The target was a DUF1993 domain-containing protein from an unclassified Janthinobacterium, possibly a single domain of it.

Target sequence: MSVYAITIPCFAQMLRSLTTLLAKGEERAQALGFDAQNLLESRLAPDMHTLARQVEFTCTQAQEAVCRLTQQPLPLLETPANMPAARALIARTLELLAAADRAAIDASAQQPVAITLGGGLTFDMTGQEYAVNWATPQFYFHLVTAYNILRHNGVPLGKAEYVQHMFAYARPA

Starting binder, a nanobody (both chains numbered sequentially, not by an antibody scheme): DVQLVESGGGLVQPGGSLRLSCAASESKFPPKVMAWYRQGPGEQRELVAVIMPEDETDYADSVKGRFTISRDNAKNMVYLLMSNLRPEDTAVYYCNRVNERPWGQGTQVTVSS

All structures and binding effects described here were model predictions, and experiments might show otherwise.

## Mutant 1: R101T

In silico, R101T left affinity for the target essentially unaltered. R101, in the binder's CDR3, had formed a salt bridge with target loop residue E78, whereas the short, neutral threonine made no persistent contact. The bridge therefore appeared dispensable, and the starting sequence remained the best design so far.

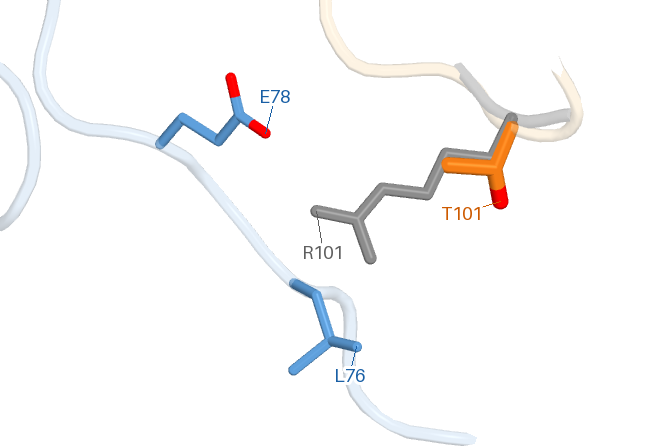
Binder substitution R101T near target L76 and E78, with the old side chain in gray, the new one in orange and target residues in blue. In every panel, a dashed line is a polar contact in that particular model; the text follows the consensus of the predictions, so the two can differ.

## Mutant 2: D58N, V98P, E100W

The D58N/V98P/E100W mutant was predicted to bind far less avidly than the best design so far. In the binder's CDR2, D58 had rested against target P84 and paired with R87. In CDR3, V98 had contacted target A88 and R92, and E100 had formed a salt bridge with R92. The mutant could not be placed reliably on the target and was dropped. Losing both acidic partners of the target arginines was a plausible cause, as was the backbone constraint of proline.

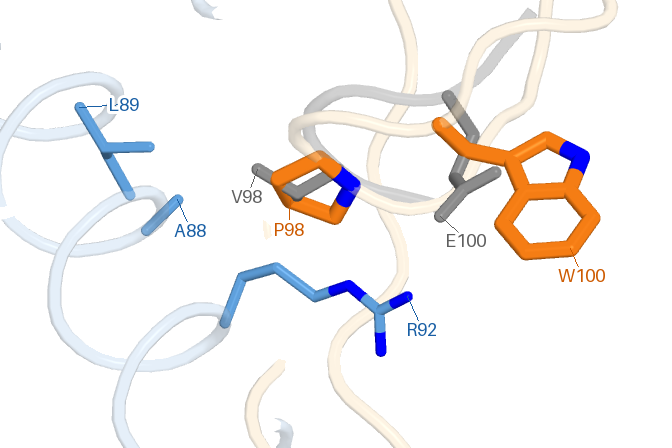
Binder substitutions V98P and E100W beside target A88, L89 and R92.

## Mutant 3: V33Y, Y59W, R101E

Judged against the best design so far, the modelled hold of V33Y/Y59W/R101E was much looser. Binder V33 (CDR1) had sat against target A91, binder Y59 (CDR2) had grazed P84, and binder R101 had paired with E78. No dependable binding mode emerged, and the mutant was discarded. Tyrosine may have crowded the helix around A91, or the new glutamate may have repelled E78, but the effects could not be separated.

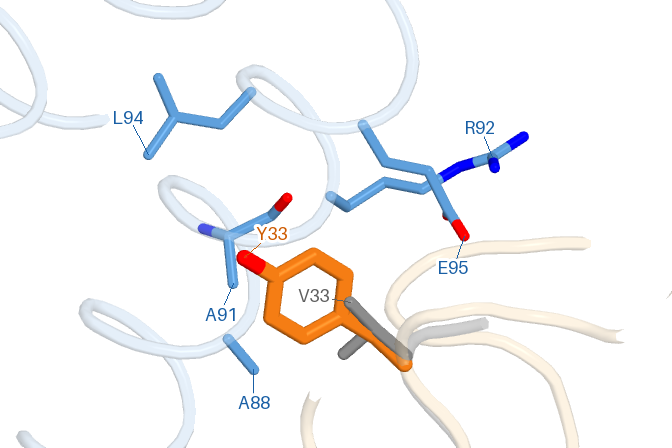
Binder substitution V33Y, laid onto the earlier design's pose, with target A88, A91, R92, L94 and E95.

## Mutant 4: D58N

With D58N alone, interaction with the target was predicted to be strongly disfavoured. Asparagine is close to aspartate in size but lacks the charge that had paired binder D58 with target R87. The mutant had no well-defined position on the target and was rejected, suggesting that this salt bridge anchored the complex. The substitution was enough to account for the loss in mutant 2, leaving the effects of V98P and E100W unknown.

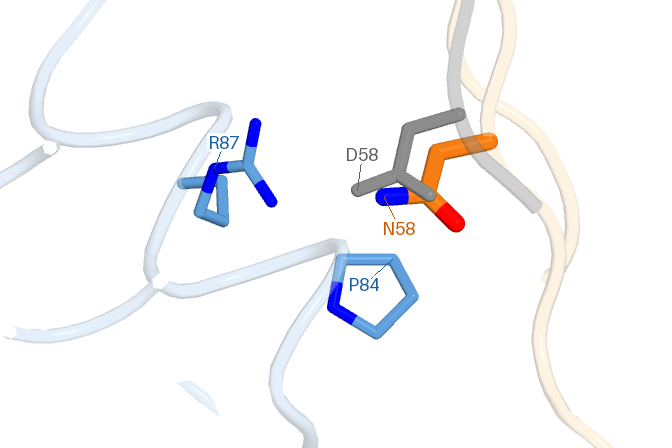
Binder substitution D58N beside target P84 and R87.

## Mutant 5: Y59R

In the model, Y59R made no appreciable difference to affinity. Arginine at binder position 59 only skimmed target P84, as tyrosine had. Tolerance of such different chemistry suggested a peripheral position, and the tyrosine was retained.

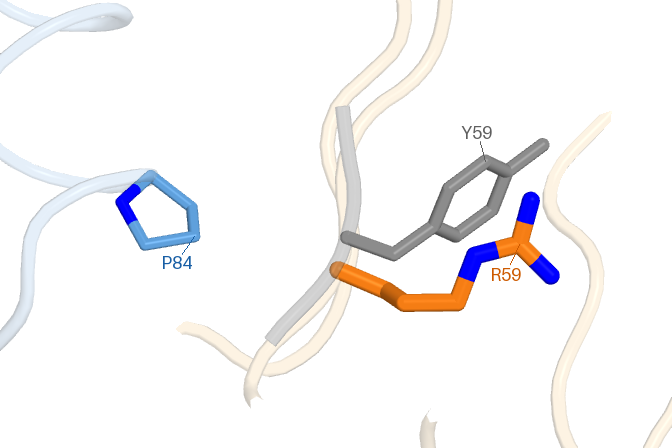
Binder substitution Y59R near target P84.

## Mutant 6: V33T, D58E, E100K

The V33T/D58E/E100K mutant was expected to bind much less avidly than the best design so far. Threonine added polarity where the binder met target A91, glutamate lengthened the acid that had paired with target R87, and lysine reversed the charge facing target R92. Any of these could have contributed, since no credible complex was obtained. None was kept.

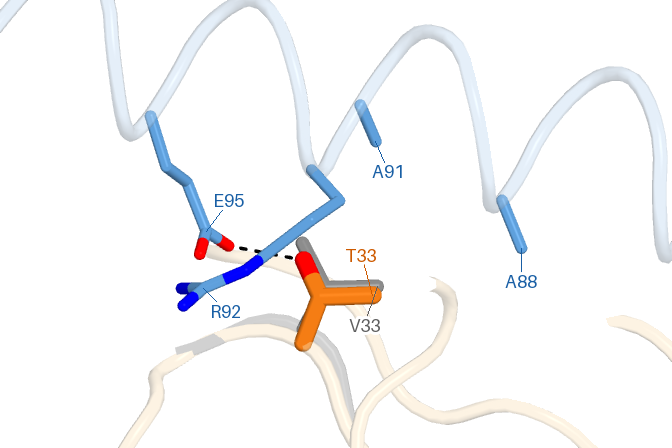
Binder substitution V33T with target A88, A91, R92 and E95.

## Mutant 7: M52F

Relative to the best design so far, M52F gave a much firmer predicted hold. M52, in the binder's CDR2, had lain against target R87 and A91. Phenylalanine preserved those contacts and also reached A88. The small alanines probably left a shallow, nonpolar patch of helix that a flat, rigid ring covered better than a flexible methionine. The gain came despite binder D58 now lying near the similarly charged target E26. M52F was carried forward.

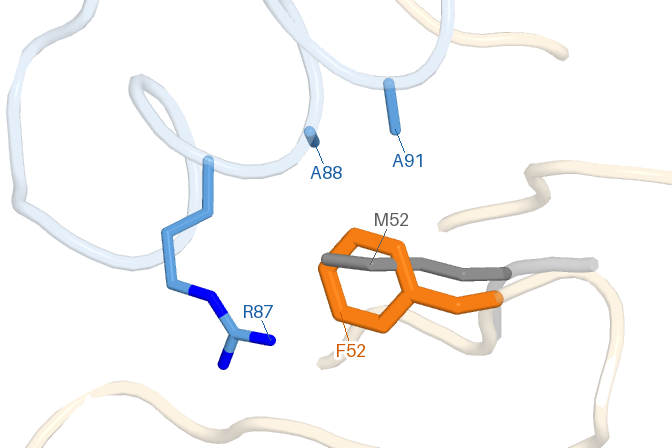
Binder substitution M52F against target R87, A88 and A91.

## Mutant 8: N99Y

Under N99Y, the computed interaction was largely unaffected. In the M52F design, N99 of the binder's CDR3 had touched target L77 and hydrogen-bonded to the backbone of E78. Tyrosine instead leaned against E78, while binder V98 gained contact with target L89. The exchange appeared to be even, and N99 stayed.

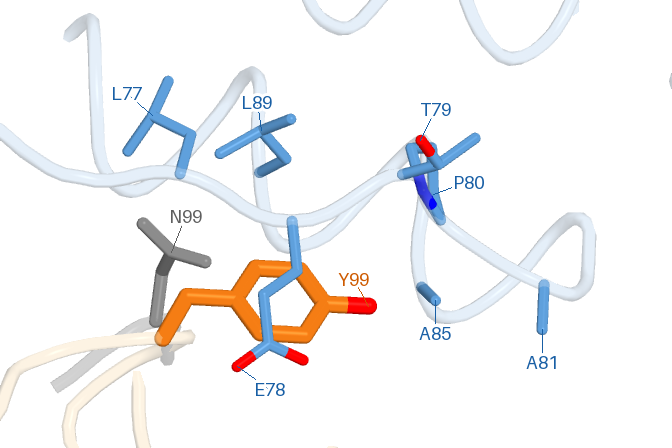
Binder substitution N99Y with target L77, E78, A85, L89 and neighbouring residues.

## Mutant 9: F52W, E56Q, Y59F

In silico, F52W/E56Q/Y59F lowered affinity sharply. Binder F52 had covered target R87, A88 and A91, binder E56 (CDR2) had formed its own salt bridge with R87, and binder Y59 had brushed P84. The mutant's placement was too uncertain to assign new contacts, and it was set aside. An oversized tryptophan or the missing charge at 56 seemed likelier causes than the change at the tolerant position 59, although none was isolated.

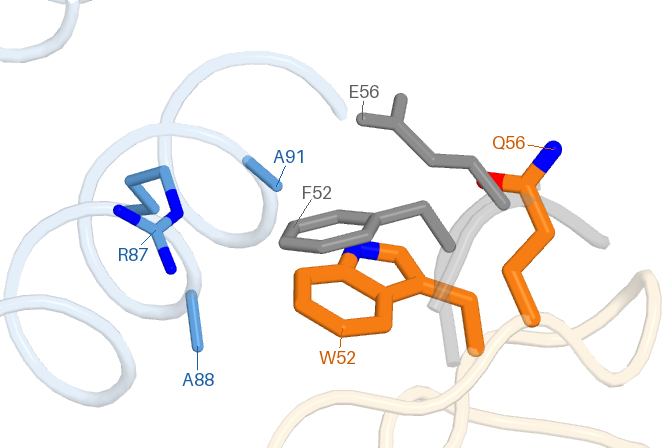
Binder substitutions F52W and E56Q near target R87, A88 and A91.

## Mutant 10: K32N, F52Y, Y59S

The K32N/F52Y/Y59S mutant was predicted to bind less avidly than the best design so far. K32, in the binder's CDR1, had rested on target E95, which asparagine scarcely reached. Tyrosine at 52 kept contact with target A88 and A91 but lost R87, and serine at 59 remained marginal to P84. Binder V33 also lost its backbone hydrogen bond and other contact with E95, and binder V50 parted from A88. The fit along the helix thus seemed to loosen, with no single substitution demonstrably responsible, and the mutant was not kept.

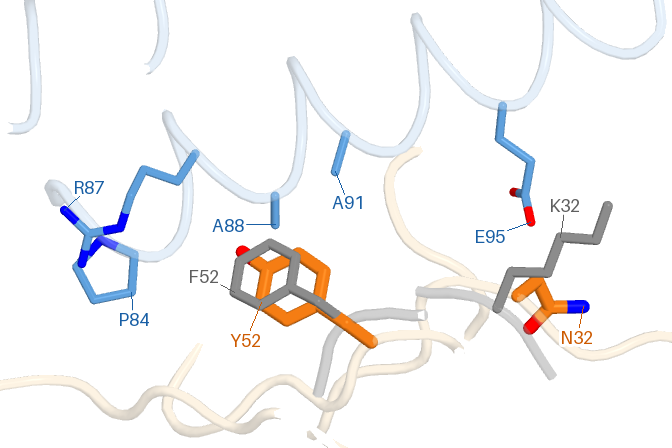
Binder substitutions F52Y and K32N with target P84, R87, A88, A91 and E95.

## Mutant 11: E56D

Judged against the best design so far, the modelled hold of E56D was neither firmer nor looser. The shorter aspartate maintained the salt bridge to target R87, although binder V33 lost some contact with target E95. Either acid appeared to serve at this position, and E56 was retained.

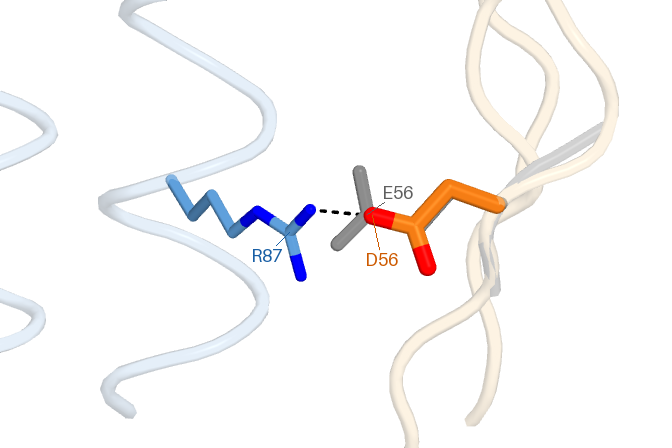
Binder substitution E56D beside target R87.

## Mutant 12: R101N

With R101N, the predicted interaction was essentially unchanged. Binder R101 had touched target L76 and paired with E78, whereas asparagine engaged neither consistently. As with R101T, these loop contacts seemed to add little. The substitution was not adopted.

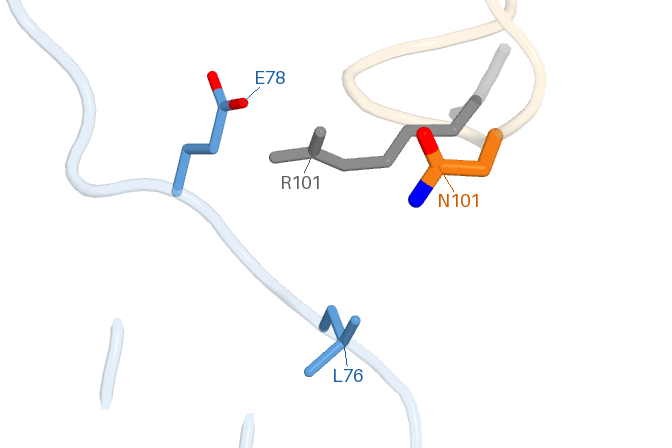
Binder substitution R101N near target L76 and E78.

## Mutant 13: V50I, R97D, E100Q

In the model, V50I/R97D/E100Q greatly reduced affinity. Binder V50 (CDR2) had contacted target A88, while binder R97 (CDR3) lay near target R92 and binder E100 paired with it. R97D might have relieved repulsion between the arginines, but E100Q removed an existing salt bridge and isoleucine added bulk against the helix. With no reliable complex, the cause remained unresolved, and all were discarded.

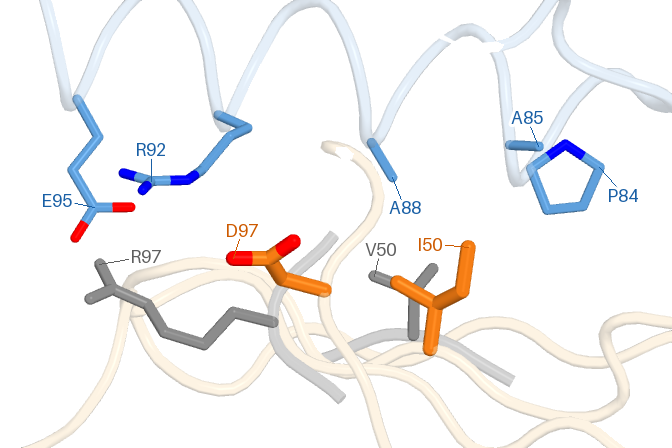
Binder substitutions V50I and R97D with target P84, A85, A88, R92 and E95.

## Mutant 14: P53A

The P53A mutant was expected to bind more avidly than the best design so far. P53, in the binder's CDR2, had only grazed target E95, and alanine made no lasting contact, so the benefit was probably indirect. Binder V33 gained contact with target R92, binder R97 formed a backbone hydrogen bond to R92, and binder V98 reached L89, while the R101 salt bridge to target E78 disappeared. Removing the rigid proline may have let the loops settle against the helix. P53A was carried forward with M52F.

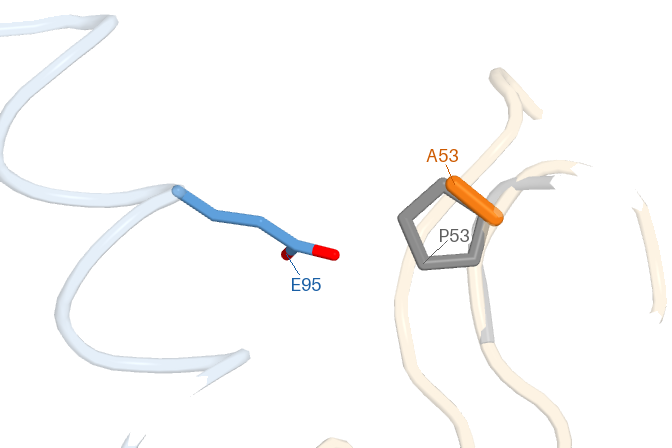
Binder substitution P53A near target E95.

## Mutant 15: D58W

Against the best design so far, the computed hold of D58W was far looser. Tryptophan still touched target P84 and removed the like-charge approach to E26, but it could not form the salt bridge with R87. Binder E100 also lost its bridge to target R92, and framework residue L47 lost its backbone hydrogen bond to target N82. New contacts between CDR3 and the target loop from L76 to E78 did not compensate. Together with D58N, this pointed to a need for negative charge at 58, and the aspartate stayed.

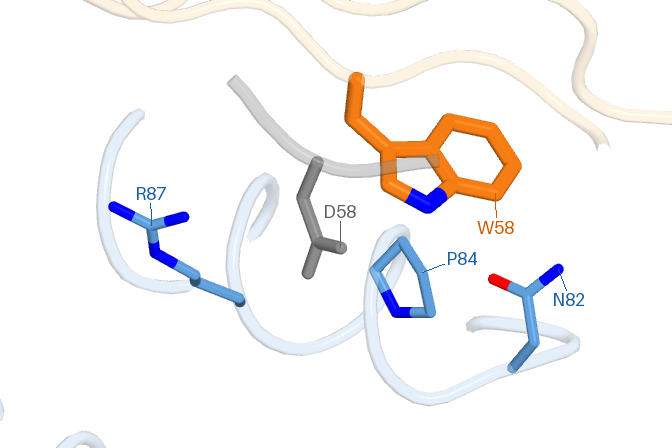
Binder substitution D58W with target N82, P84 and R87.

## Mutant 16: N99S

Under N99S, interaction with the target was predicted to be about the same. Binder N99 had by this stage rested against target E78, and serine kept that contact while adding a hydrogen bond. A bond to an exposed carboxylate competes with water, which may explain the lack of benefit. N99 was retained.

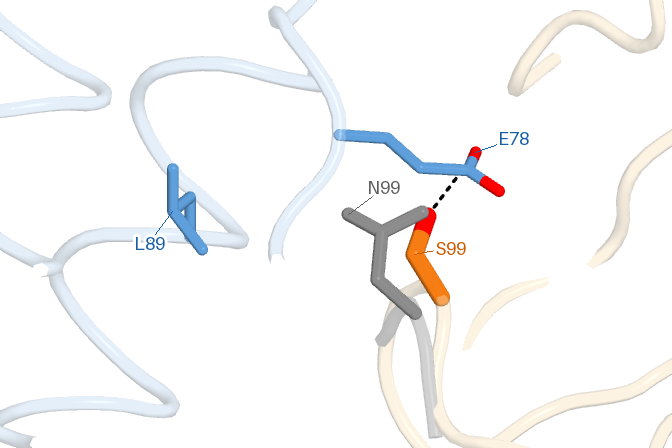
Binder substitution N99S with target E78 and L89.

## Mutant 17: V33A

In silico, V33A lowered affinity substantially. Binder V33 had nestled against target A91, R92 and E95, with a backbone hydrogen bond to E95, whereas alanine kept only a slight touch on E95. Binder V50, R97 and V98 also lost interactions with target A88, R92 and L89, respectively. Binder N99 reached L89 and R101 regained its bridge to E78, without offsetting the loss. Valine's branched side chain probably filled space needed to seat the binder on the helix, and it was kept.

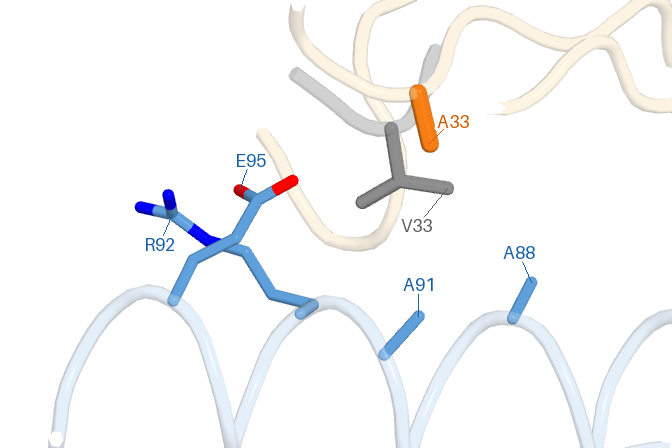
Binder substitution V33A with target A88, A91, R92 and E95.

## Mutant 18: K28F, F29R, K32S

The K28F/F29R/K32S mutant was predicted to bind more avidly than the best design so far. In the binder's CDR1, positions 28 and 29 made no sustained target contact before or after, while serine at 32 hydrogen-bonded to target E95, which lysine had merely rested against. The backbone hydrogen bond to target R92 passed from binder R97 to V98, and contact with target L89 passed from V98 to N99. Binder R101 again paired with target E78, and V33 lost some contact with E95. The serine bond was a plausible contributor, but an effect of the other substitutions on loop shape could not be excluded. All three were kept.

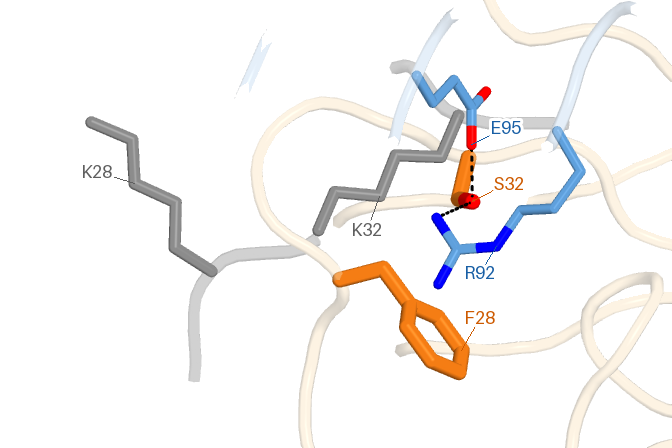
Binder substitutions K32S and K28F with target R92 and E95.

## Final design and target preferences

The best design overall carried K28F, F29R, K32S, M52F and P53A. It was predicted to bind far more strongly than the starting nanobody, through a confidently modelled interface.

Final sequence: DVQLVESGGGLVQPGGSLRLSCAASESFRPPSVMAWYRQGPGEQRELVAVIFAEDETDYADSVKGRFTISRDNAKNMVYLLMSNLRPEDTAVYYCNRVNERPWGQGTQVTVSS

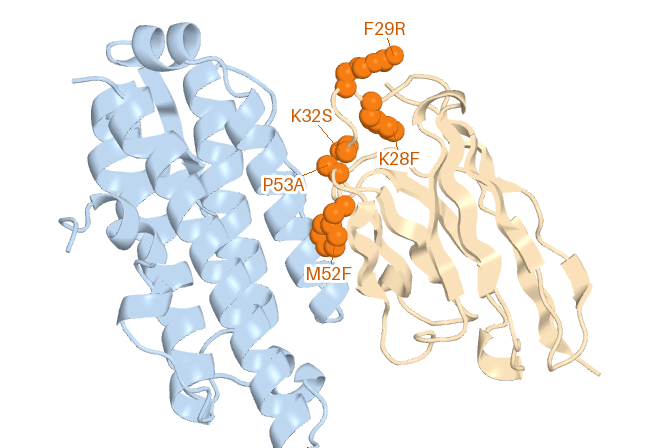
The whole final complex, with the target in pale blue, the binder in pale orange and side chains differing from the start as orange spheres.

The predictions favoured a binder that covered the target helix from P84 to E95 with close-fitting nonpolar side chains and met its arginines with acids. On the binder, the clearest preferences were aspartate at 58 for target R87, valine at 33 near target A91, and phenylalanine at 52 across target R87, A88 and A91. Binder L47, V50 and V98 completed the nonpolar surface. Acids at 56 (glutamate or aspartate) and 100 paired with target R87 and R92, although their charges were removed only alongside other changes. Alanine was preferred to proline at 53, and serine at 32, facing target E95, was favoured as part of a combined CDR1 change.

Binder positions 59, 99 and 101 tolerated the single substitutions tried, and contacts with the target loop from L76 to E78 appeared to matter little. The predictions argued most clearly against removing the charge at 58 or shrinking V33. Larger or more polar residues at 33 and 52 also fared poorly, but only in combined mutants, so that caution was less certain.